The starting design is a nanobody (VHH) against a predicted acetyltransferase from Rubritalea. Every structure and effect described here is computed, and none rests on a binding measurement. Residues are numbered sequentially along each chain, not by an antibody scheme.

Target: MNKSSITETSDSCPLLHQRLQSYEAEFSPLTGKQPGPDGKYMLDVDLTLTENHLYLLEDTPIGFCIKGETDGHHDILEFYIQPELRSNGRGEQLAHEIFSRHKGPWQVRQIEGAHKARNFWRRAIHNYTGGLYSEEQLHDPYWGPVTRQRFTSL

Starting design: QVQLQESGGGLVQAGGSLRLSCAASRSLSSTWPLNWYRQPPGMQRELVATIKSGDITDYADSVKGRFTISRDRARNTVYLQMNSLKPEDTGVYYCNAAYLSRFLDNIQDYWGQGTQVTVSS

Folding the sequences together gives this model.
């Protein structure tokens, strides 16, 4: 069995930045981003303002979670497992670890058409809380219908 | 954590103009829609204007042709130019930055504290 770990990192961690650069390159056709003169992509989040975690498999960074806050609730800004390694419940394992490290009020929101994301978060939150969460349908004037889960991590 | 701070509100007579500013505490990606909402007295917040990737803009019908949203990326600031103001434009104006996570389509957003606009007849 391969050894895995989830490690909180500083905003300057070389392994975190290496993985984020690969992530930005992977999504650059969708974002339209170009690398700068130093060959590096601009990040969407300010890592000095977030709590950052690497998901390591045998010391190789295979994913990450960038956790922030919205409306007094913990929230997820970025969440990634590389595609080849997404089986075996790794996404739920990462989510549960982040929930457990950040106690208190949580929320996650998904747009109307995000069926896979909504199913993932419902399952992850249900399994973490034993079903003790609320879910609301909201209308956002910009995003349209939105599903929001809220719970407390104890 | 992104902090948004609105300024430029005040009391103005009908037909007048105001320019609202929203300063962000850091640079935001071009993939973040930047919005102005308003909350009229006793009513819910309503979307007034949005500026998206590629500087594509959209406006509520009630303000179209009178309001203009724009941004200065170098200053991390979004503006709302409000012309031909009417008493029904009275309310608290909020700046909002919205974000959709690329992998799991999670919504994240940030709101300013608001700036009061009062239009007298």
């Amino acid at each position: 069995m391969n050894k895995s770990s989830i490690t909180e990192t500083s905003d300057s961690c070389p392994l975190l930045h290496q993985r984020l650069q690969s992530y930005e390159a992977e999504f650059s056709p969708l974002t339209g981003k170009q690398p700068g003169p130093d060959g590096k992509y601009m990040l969407d989040v300010d890592l000095t303002l977030t709590e950052n975690h690497l998901y390591l498999l045998e010391d190789t960074p295979i994913g990450f979670c960038i956790k922030g806050e919205t409306d007094g609730h913990h929230d997820i800004l970025e969440f990634y497992i590389q595609p080849e390694l997404r089986s075996n419940g790794r996404g739920e394992q990462l989510a549960h670890e982040i929930f457990s490290r950040h106690k208190g009020p949580w929320q996650v929101r998904q747009i109307e058409g995000a069926h896979k994301a909504r199913n993932f978060w419902r399952r992850a939150i249900h399994n973490y809380t034993g079903g003790l969460y609320s879910e609301e349908q909201l209308h956002d004037p910009y995003w349209g219908p939105v599903t929001r889960q809220r719970f407390t991590s104890l | 954590q992104v902090q948004l701070q609105e300024s430029g509100g005040g009391l103005v007579q009908a037909g007048g103009s105001l320019r609202l500013s929203c300063a962000a505490s850091r640079s935001l990606s071009s993939t973040w829609p930047l919005n102005w909402y308003r909350q009229p007295p006793g009513m819910q917040r309503e979307l007034v204007a949005t500026i998206k990737s590629g500087d594509i803009t959209d406006y509520a019908d009630s303000v179209k042709g009178r309001f203009t949203i724009s941004r200065d990326r170098a200053r991390n600031t979004v503006y709302l130019q409000m012309n031909s103001l009417k008493p029904e434009d009275t309310g608290v104006y909020y700046c909002n930055a919205a974000y959709l996570s690329r992998f799991l389509d999670n919504i994240q957003d940030y709101w300013g504290q608001g700036t009061q606009v009062t239009v007298s007849s």

The binder's CDR3 loop supplies most of the interface. Its Arg102 sits among acidic target residues, Leu104 lies against an aromatic patch, and Ile107 pairs its backbone with a target strand. CDR1 reaches the target loop around Asp44, while CDR2 and framework residues help cover target Pro141 and Tyr142. Each candidate is built on, and compared with, the best design so far, called the incumbent.

The first candidate combines L104G and Q108F in CDR3. Leu104 rests against target Phe79, Ala117, Phe120 and Trp121, and Gln108 hydrogen-bonds to target Thr70 and the Glu69 backbone. The pair is expected to reduce affinity greatly, and no reliable binding geometry emerges. Glycine would leave the aromatic patch uncovered and phenylalanine cannot make those hydrogen bonds, so either could be responsible.

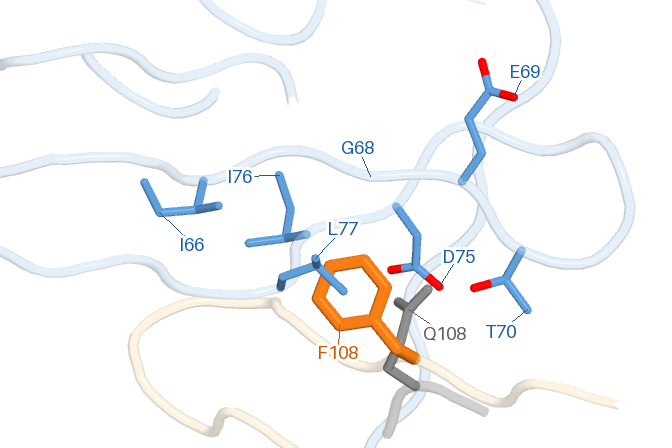
Q108F near target Glu69, Thr70 and Asp75, with the old side chain gray, the new one orange and target residues blue. These views use one predicted model apiece and draw its polar contacts as dashes; only those that persist from model to model count as bonds in the text.

F103L and I107L put two leucines into CDR3. Phe103 contacts target Phe79, Tyr80 and Arg86, while Ile107 nestles among target Arg109, Ile111, Trp143 and Val146. A large reduction in affinity is expected, with the binder's placement uncertain. Both positions remain hydrophobic, which suggests that shape matters at one or both.

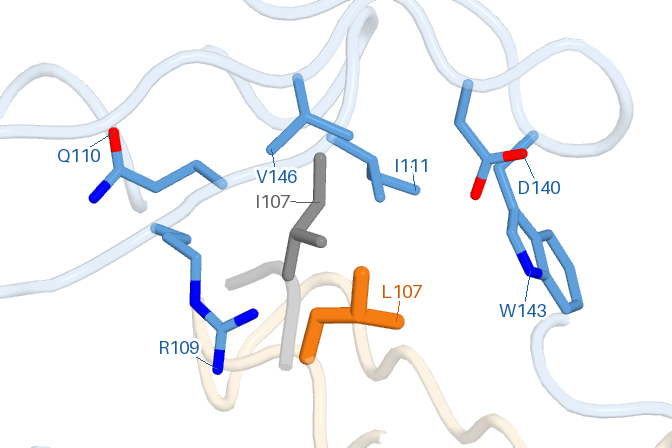
I107L among target Arg109, Ile111, Trp143 and Val146.

Next come T31S in CDR1 and Q108S. Binder Thr31 only grazes target Asp44, and Gln108, besides its hydrogen bonds, touches target Asp75 and Leu77. These substitutions are expected to enhance affinity greatly, and both are carried forward. Ser31 now hydrogen-bonds to target Asp44, and Ser108 to target Thr70 and Asp75. Small hydroxyl side chains appear to suit these acidic sites, though their contributions cannot be separated.

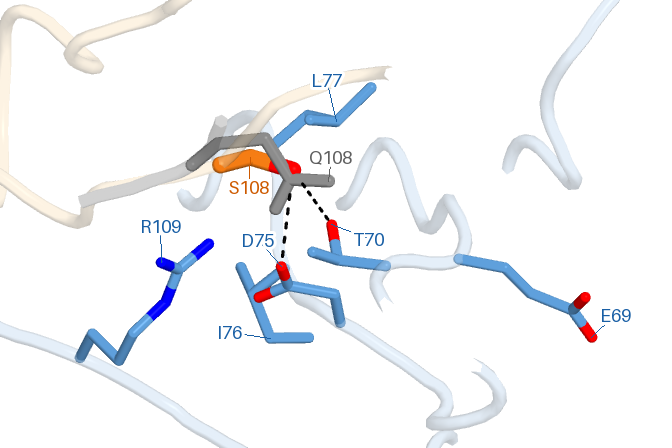
Q108S beside target Thr70, Asp75 and Leu77.

D105R and D109E alter two CDR3 aspartates. Asp105 touches target Ile111 and Ala114, sharing a backbone hydrogen bond with the former. Asp109 forms a salt bridge with target Arg109 and bonds through its backbone to target Thr70. This candidate is expected to enhance affinity and becomes the incumbent. Arg105 keeps only the packing against Ile111. Glu109 retains both interactions and adds packing against Thr70, although it nears the like charges of target Asp71 and Asp140. Longer reach or a less negative loop may help, but the contacts offer no clear explanation.

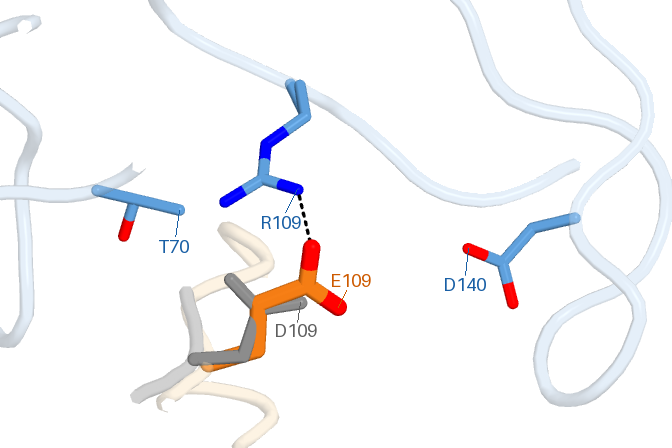
D109E with target Thr70, Arg109 and Asp140.

I107Y and S108W introduce adjacent aromatic rings where Ile107 fills its largely hydrophobic site and Ser108 leans on target Leu77. Together they are expected to reduce affinity sharply. The binder cannot be placed reliably, perhaps because the rings crowd the segment that pairs with the target strand.

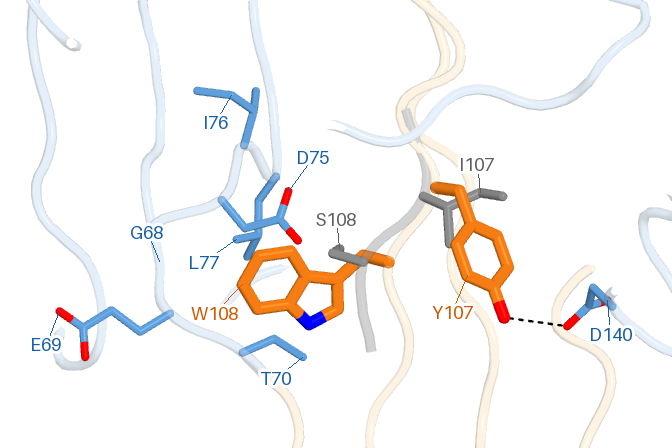
I107Y and S108W near target Thr70, Asp75, Leu77 and Asp140.

N106S alone shortens a CDR3 residue that lies against target Trp121. The change is expected to reduce affinity greatly. Ser106 finds no stable contact, the binder shifts, and its Lys52 leaves target Tyr142. Asparagine's reach to the tryptophan probably helps hold the loop in position.

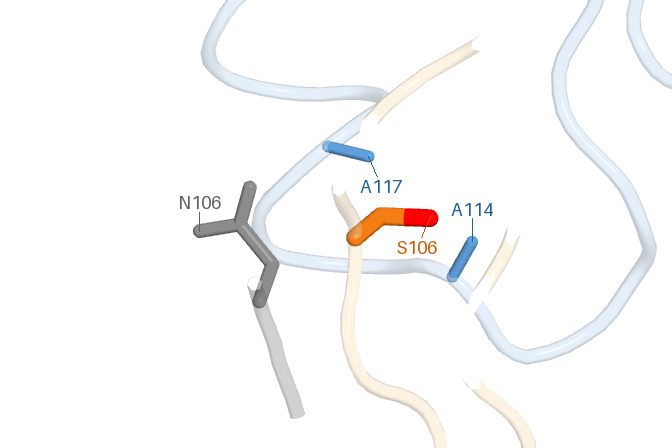
N106S near target Ala114 and Ala117.

R102W replaces the arginine that forms salt bridges with target Glu24, Asp44 and Glu78 and lies along target Tyr23, Phe27 and Thr31. Expected affinity falls steeply, and the complex has no dependable arrangement. A bulky, neutral ring is presumably a poor partner for this acidic cluster.

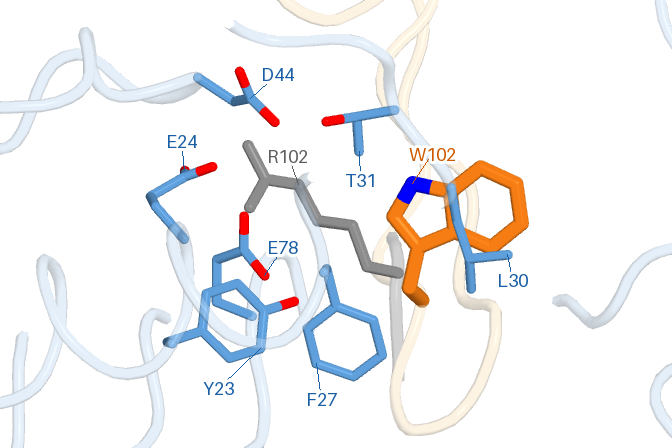
R102W amid target Tyr23, Glu24, Phe27, Asp44 and Glu78.

R26K in CDR1 is paired with I107M. In the incumbent, Arg26 merely brushes target Met42, whereas Ile107 sits against target Ile111, Trp143 and Val146. The candidate is expected to reduce affinity markedly and yields no trustworthy placement. Replacing branched isoleucine with flexible methionine seems the likelier cause, although it is not isolated.

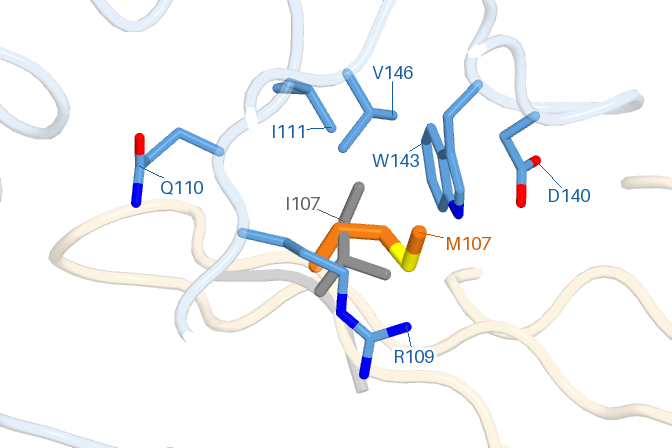
I107M beside target Arg109, Ile111, Trp143 and Val146.

L100P and I107L change two CDR3 residues that both touch target Ile111 and Trp143. Affinity is expected to be much reduced, and the binding mode is unresolved. Proline may distort the backbone, and leucine may fit the shared surface less well than isoleucine.

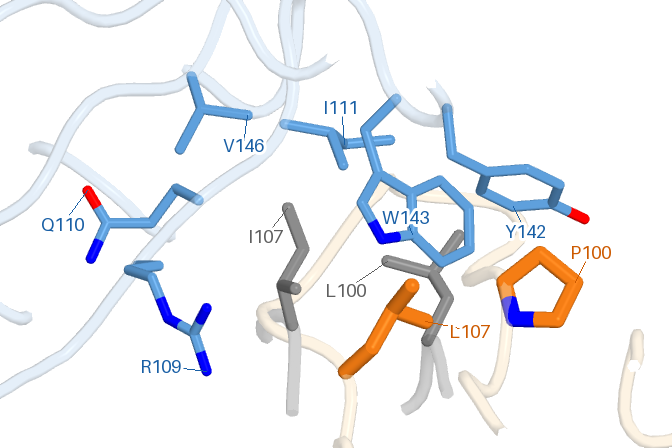
L100P and I107L around target Ile111, Trp143 and Val146.

Y99E comes with I107V, which trims the isoleucine at that same surface. Tyr99, also in CDR3, hydrogen-bonds to target Asp44 and Glu78 and touches target Leu77. The combination is expected to reduce affinity greatly, with no convincing bound structure. Glutamate would probably be repelled by the acids, while valine may leave a gap.

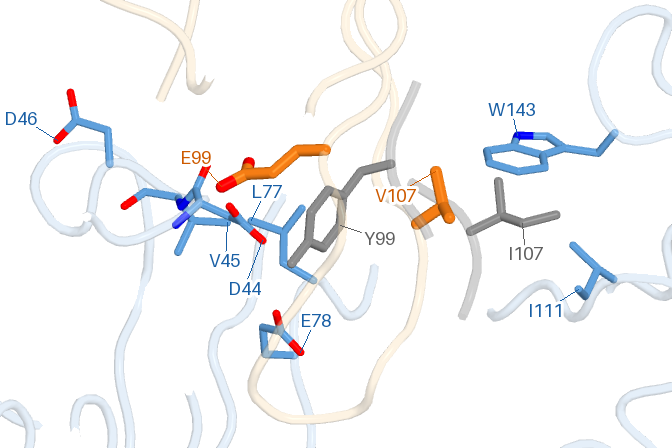
Y99E and I107V with target Asp44, Glu78, Ile111 and Trp143.

L104S and R105S remove the leucine on the target's aromatic patch and the arginine against target Ile111. A large loss of affinity is expected. Both serines only skim the target, and binder Arg102 loses its salt bridge to target Glu78. New peripheral contacts with target Leu49 and Asp44 apparently cannot make up for the lost packing.

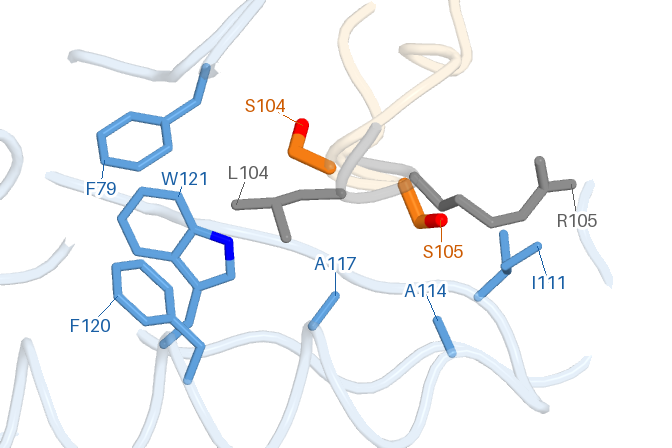
L104S and R105S facing target Phe79, Ile111, Phe120 and Trp121.

R102L and F103S change the arginine in the acidic cluster and its neighbor, which now touches target Phe27, Tyr80 and Arg86. They are expected to reduce affinity severely, leaving the binder's position in doubt. Losing a positive charge and a broad hydrophobic surface together is a plausible cause.

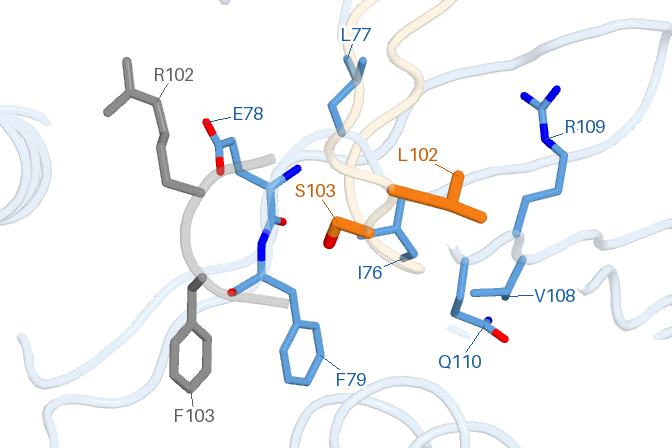
R102L and F103S with target Leu77, Glu78, Phe79 and Arg109.

F103Y adds a hydroxyl to the ring beside target Arg86, while S108A removes one beside target Leu77. This pair is expected to reduce affinity greatly. Yet both residues keep their packing, and Tyr103 gains a hydrogen bond to Arg86, so the contacts do not explain the result.

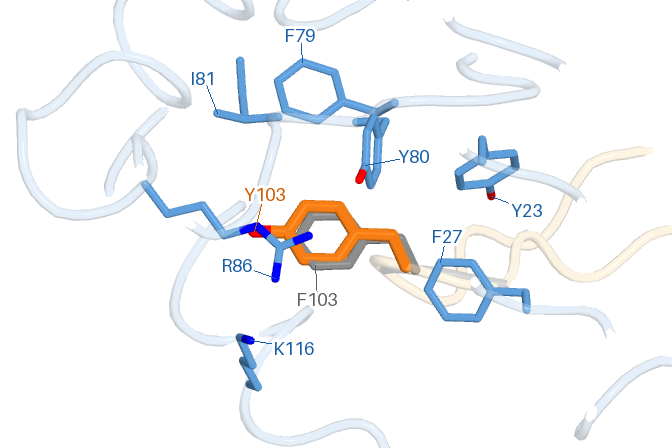
F103Y among target Phe27, Tyr80 and Arg86.

S27T and F103M alter a CDR1 serine at the edge of target Asp44, Val45 and Asp46, and the ring against target Phe27, Tyr80 and Arg86. Affinity is expected to stay about the same, and the incumbent is kept. Thr27 settles against Asp44 and Val45, Met103 keeps Tyr80 and Arg86 but loses Phe27, and binder Arg102 gives up its bridge to target Glu78. Gains and losses may cancel.

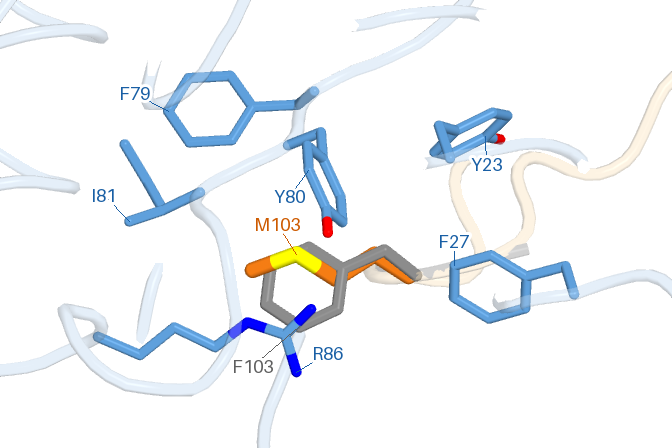
F103M near target Phe27, Tyr80 and Arg86.

R102K exchanges one basic residue for another among target Glu24, Asp44 and Glu78. The substitution is expected to enhance affinity and is carried forward. Lys102 preserves the salt bridges and packing, and the backbone of binder Phe103 gains a hydrogen bond to target Tyr23. The slimmer cation may let the loop settle better while supplying the charge that tryptophan and leucine lack.

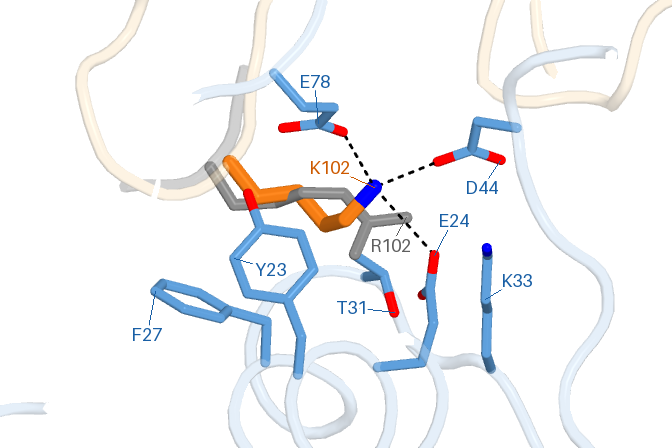
R102K amid target Tyr23, Glu24, Asp44 and Glu78.

S101T and F103L flank that lysine. Ser101 touches target Glu78, and Phe103 contacts target Tyr23, Phe27, Tyr80 and Arg86. Expected affinity is much reduced. Thr101 makes only glancing contact, Leu103 loses Tyr23, and binder Tyr99 loses its hydrogen bond to target Asp44. Either branched side chain might unsettle this part of the loop.

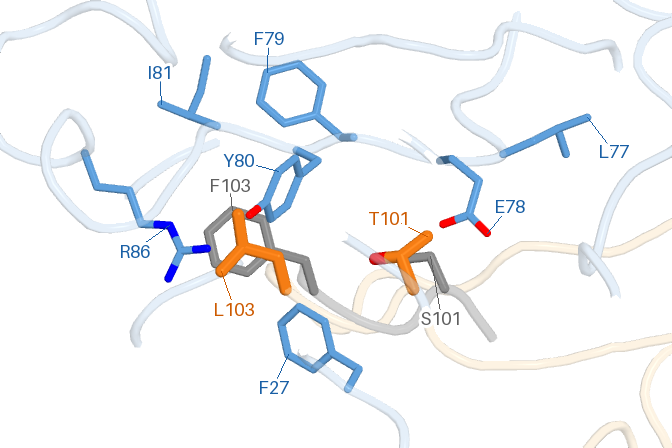
S101T and F103L with target Phe27, Glu78, Tyr80 and Arg86.

K52V in CDR2 accompanies Y99R. Lys52 scarcely reaches target Tyr142, while Tyr99 hydrogen-bonds to target Asp44 and Glu78. The candidate is expected to reduce affinity sharply. Val52 remains marginal and Arg99 forms salt bridges with both acids, but binder Ile107 loses its backbone bond to target Arg109. The added charge pairing may come at the cost of strand pairing.

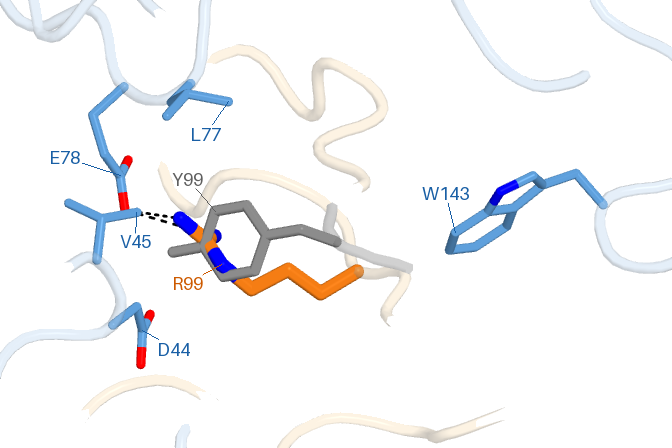
Y99R beside target Asp44, Leu77 and Glu78.

S101R and E109I replace the serine against target Glu78 and the glutamate that engages target Thr70 and Arg109. A large reduction in affinity is expected. Arg101 hydrogen-bonds to the backbone of target Leu77, and Ile109 touches Arg109 but loses the salt bridge and the bond to Thr70. Binder Asn35 and Leu47 also leave target Tyr142. These losses probably outweigh the contacts gained.

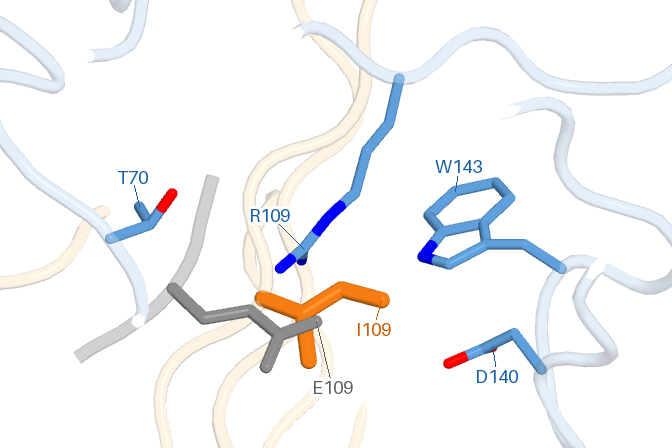
E109I near target Thr70, Arg109, Asp140 and Trp143.

The best design overall carries T31S, R102K, D105R, Q108S and D109E. Together they are expected to enhance affinity greatly over the start, and the interface is predicted with confidence.

Final design: QVQLQESGGGLVQAGGSLRLSCAASRSLSSSWPLNWYRQPPGMQRELVATIKSGDITDYADSVKGRFTISRDRARNTVYLQMNSLKPEDTGVYYCNAAYLSKFLRNISEYWGQGTQVTVSS

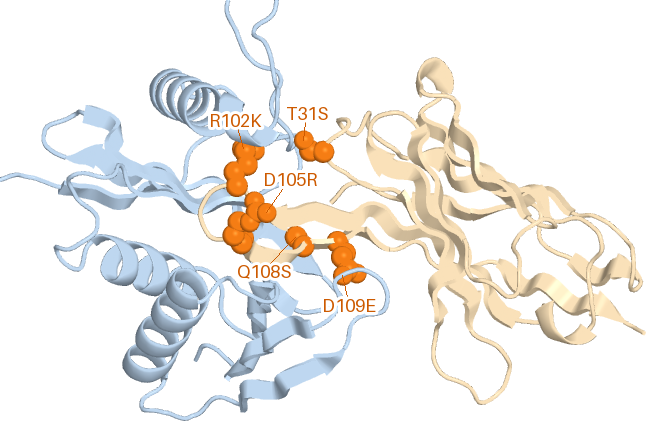
The final complex, with the target pale blue, the binder pale orange and side chains that differ from the start as orange spheres.

Against this target, the predictions favor an interface carried by CDR3. Binder position 102 calls for a positive charge facing target Glu24, Asp44 and Glu78, with lysine preferred to arginine, and position 106 favors asparagine over serine against target Trp121. Single substitutions support both preferences.

Paired substitutions give less certain guidance. They favor keeping the binder's Tyr99 for hydrogen bonds to the acids, Leu100 and Ile107 against target Ile111 and Trp143, and Leu104 on the aromatic patch. Position 103 suits phenylalanine, though methionine may be tolerated. Small serines are favored at 31, 101 and 108, and glutamate at 109, opposite target Arg109, fares well alongside arginine at 105. The predictions argue against large rings at 102, 107 or 108, against shrinking Leu104, and against removing the charge at 102 or 109. Even conservative replacements of Ile107 warrant caution, since every candidate containing one is expected to bind far more weakly.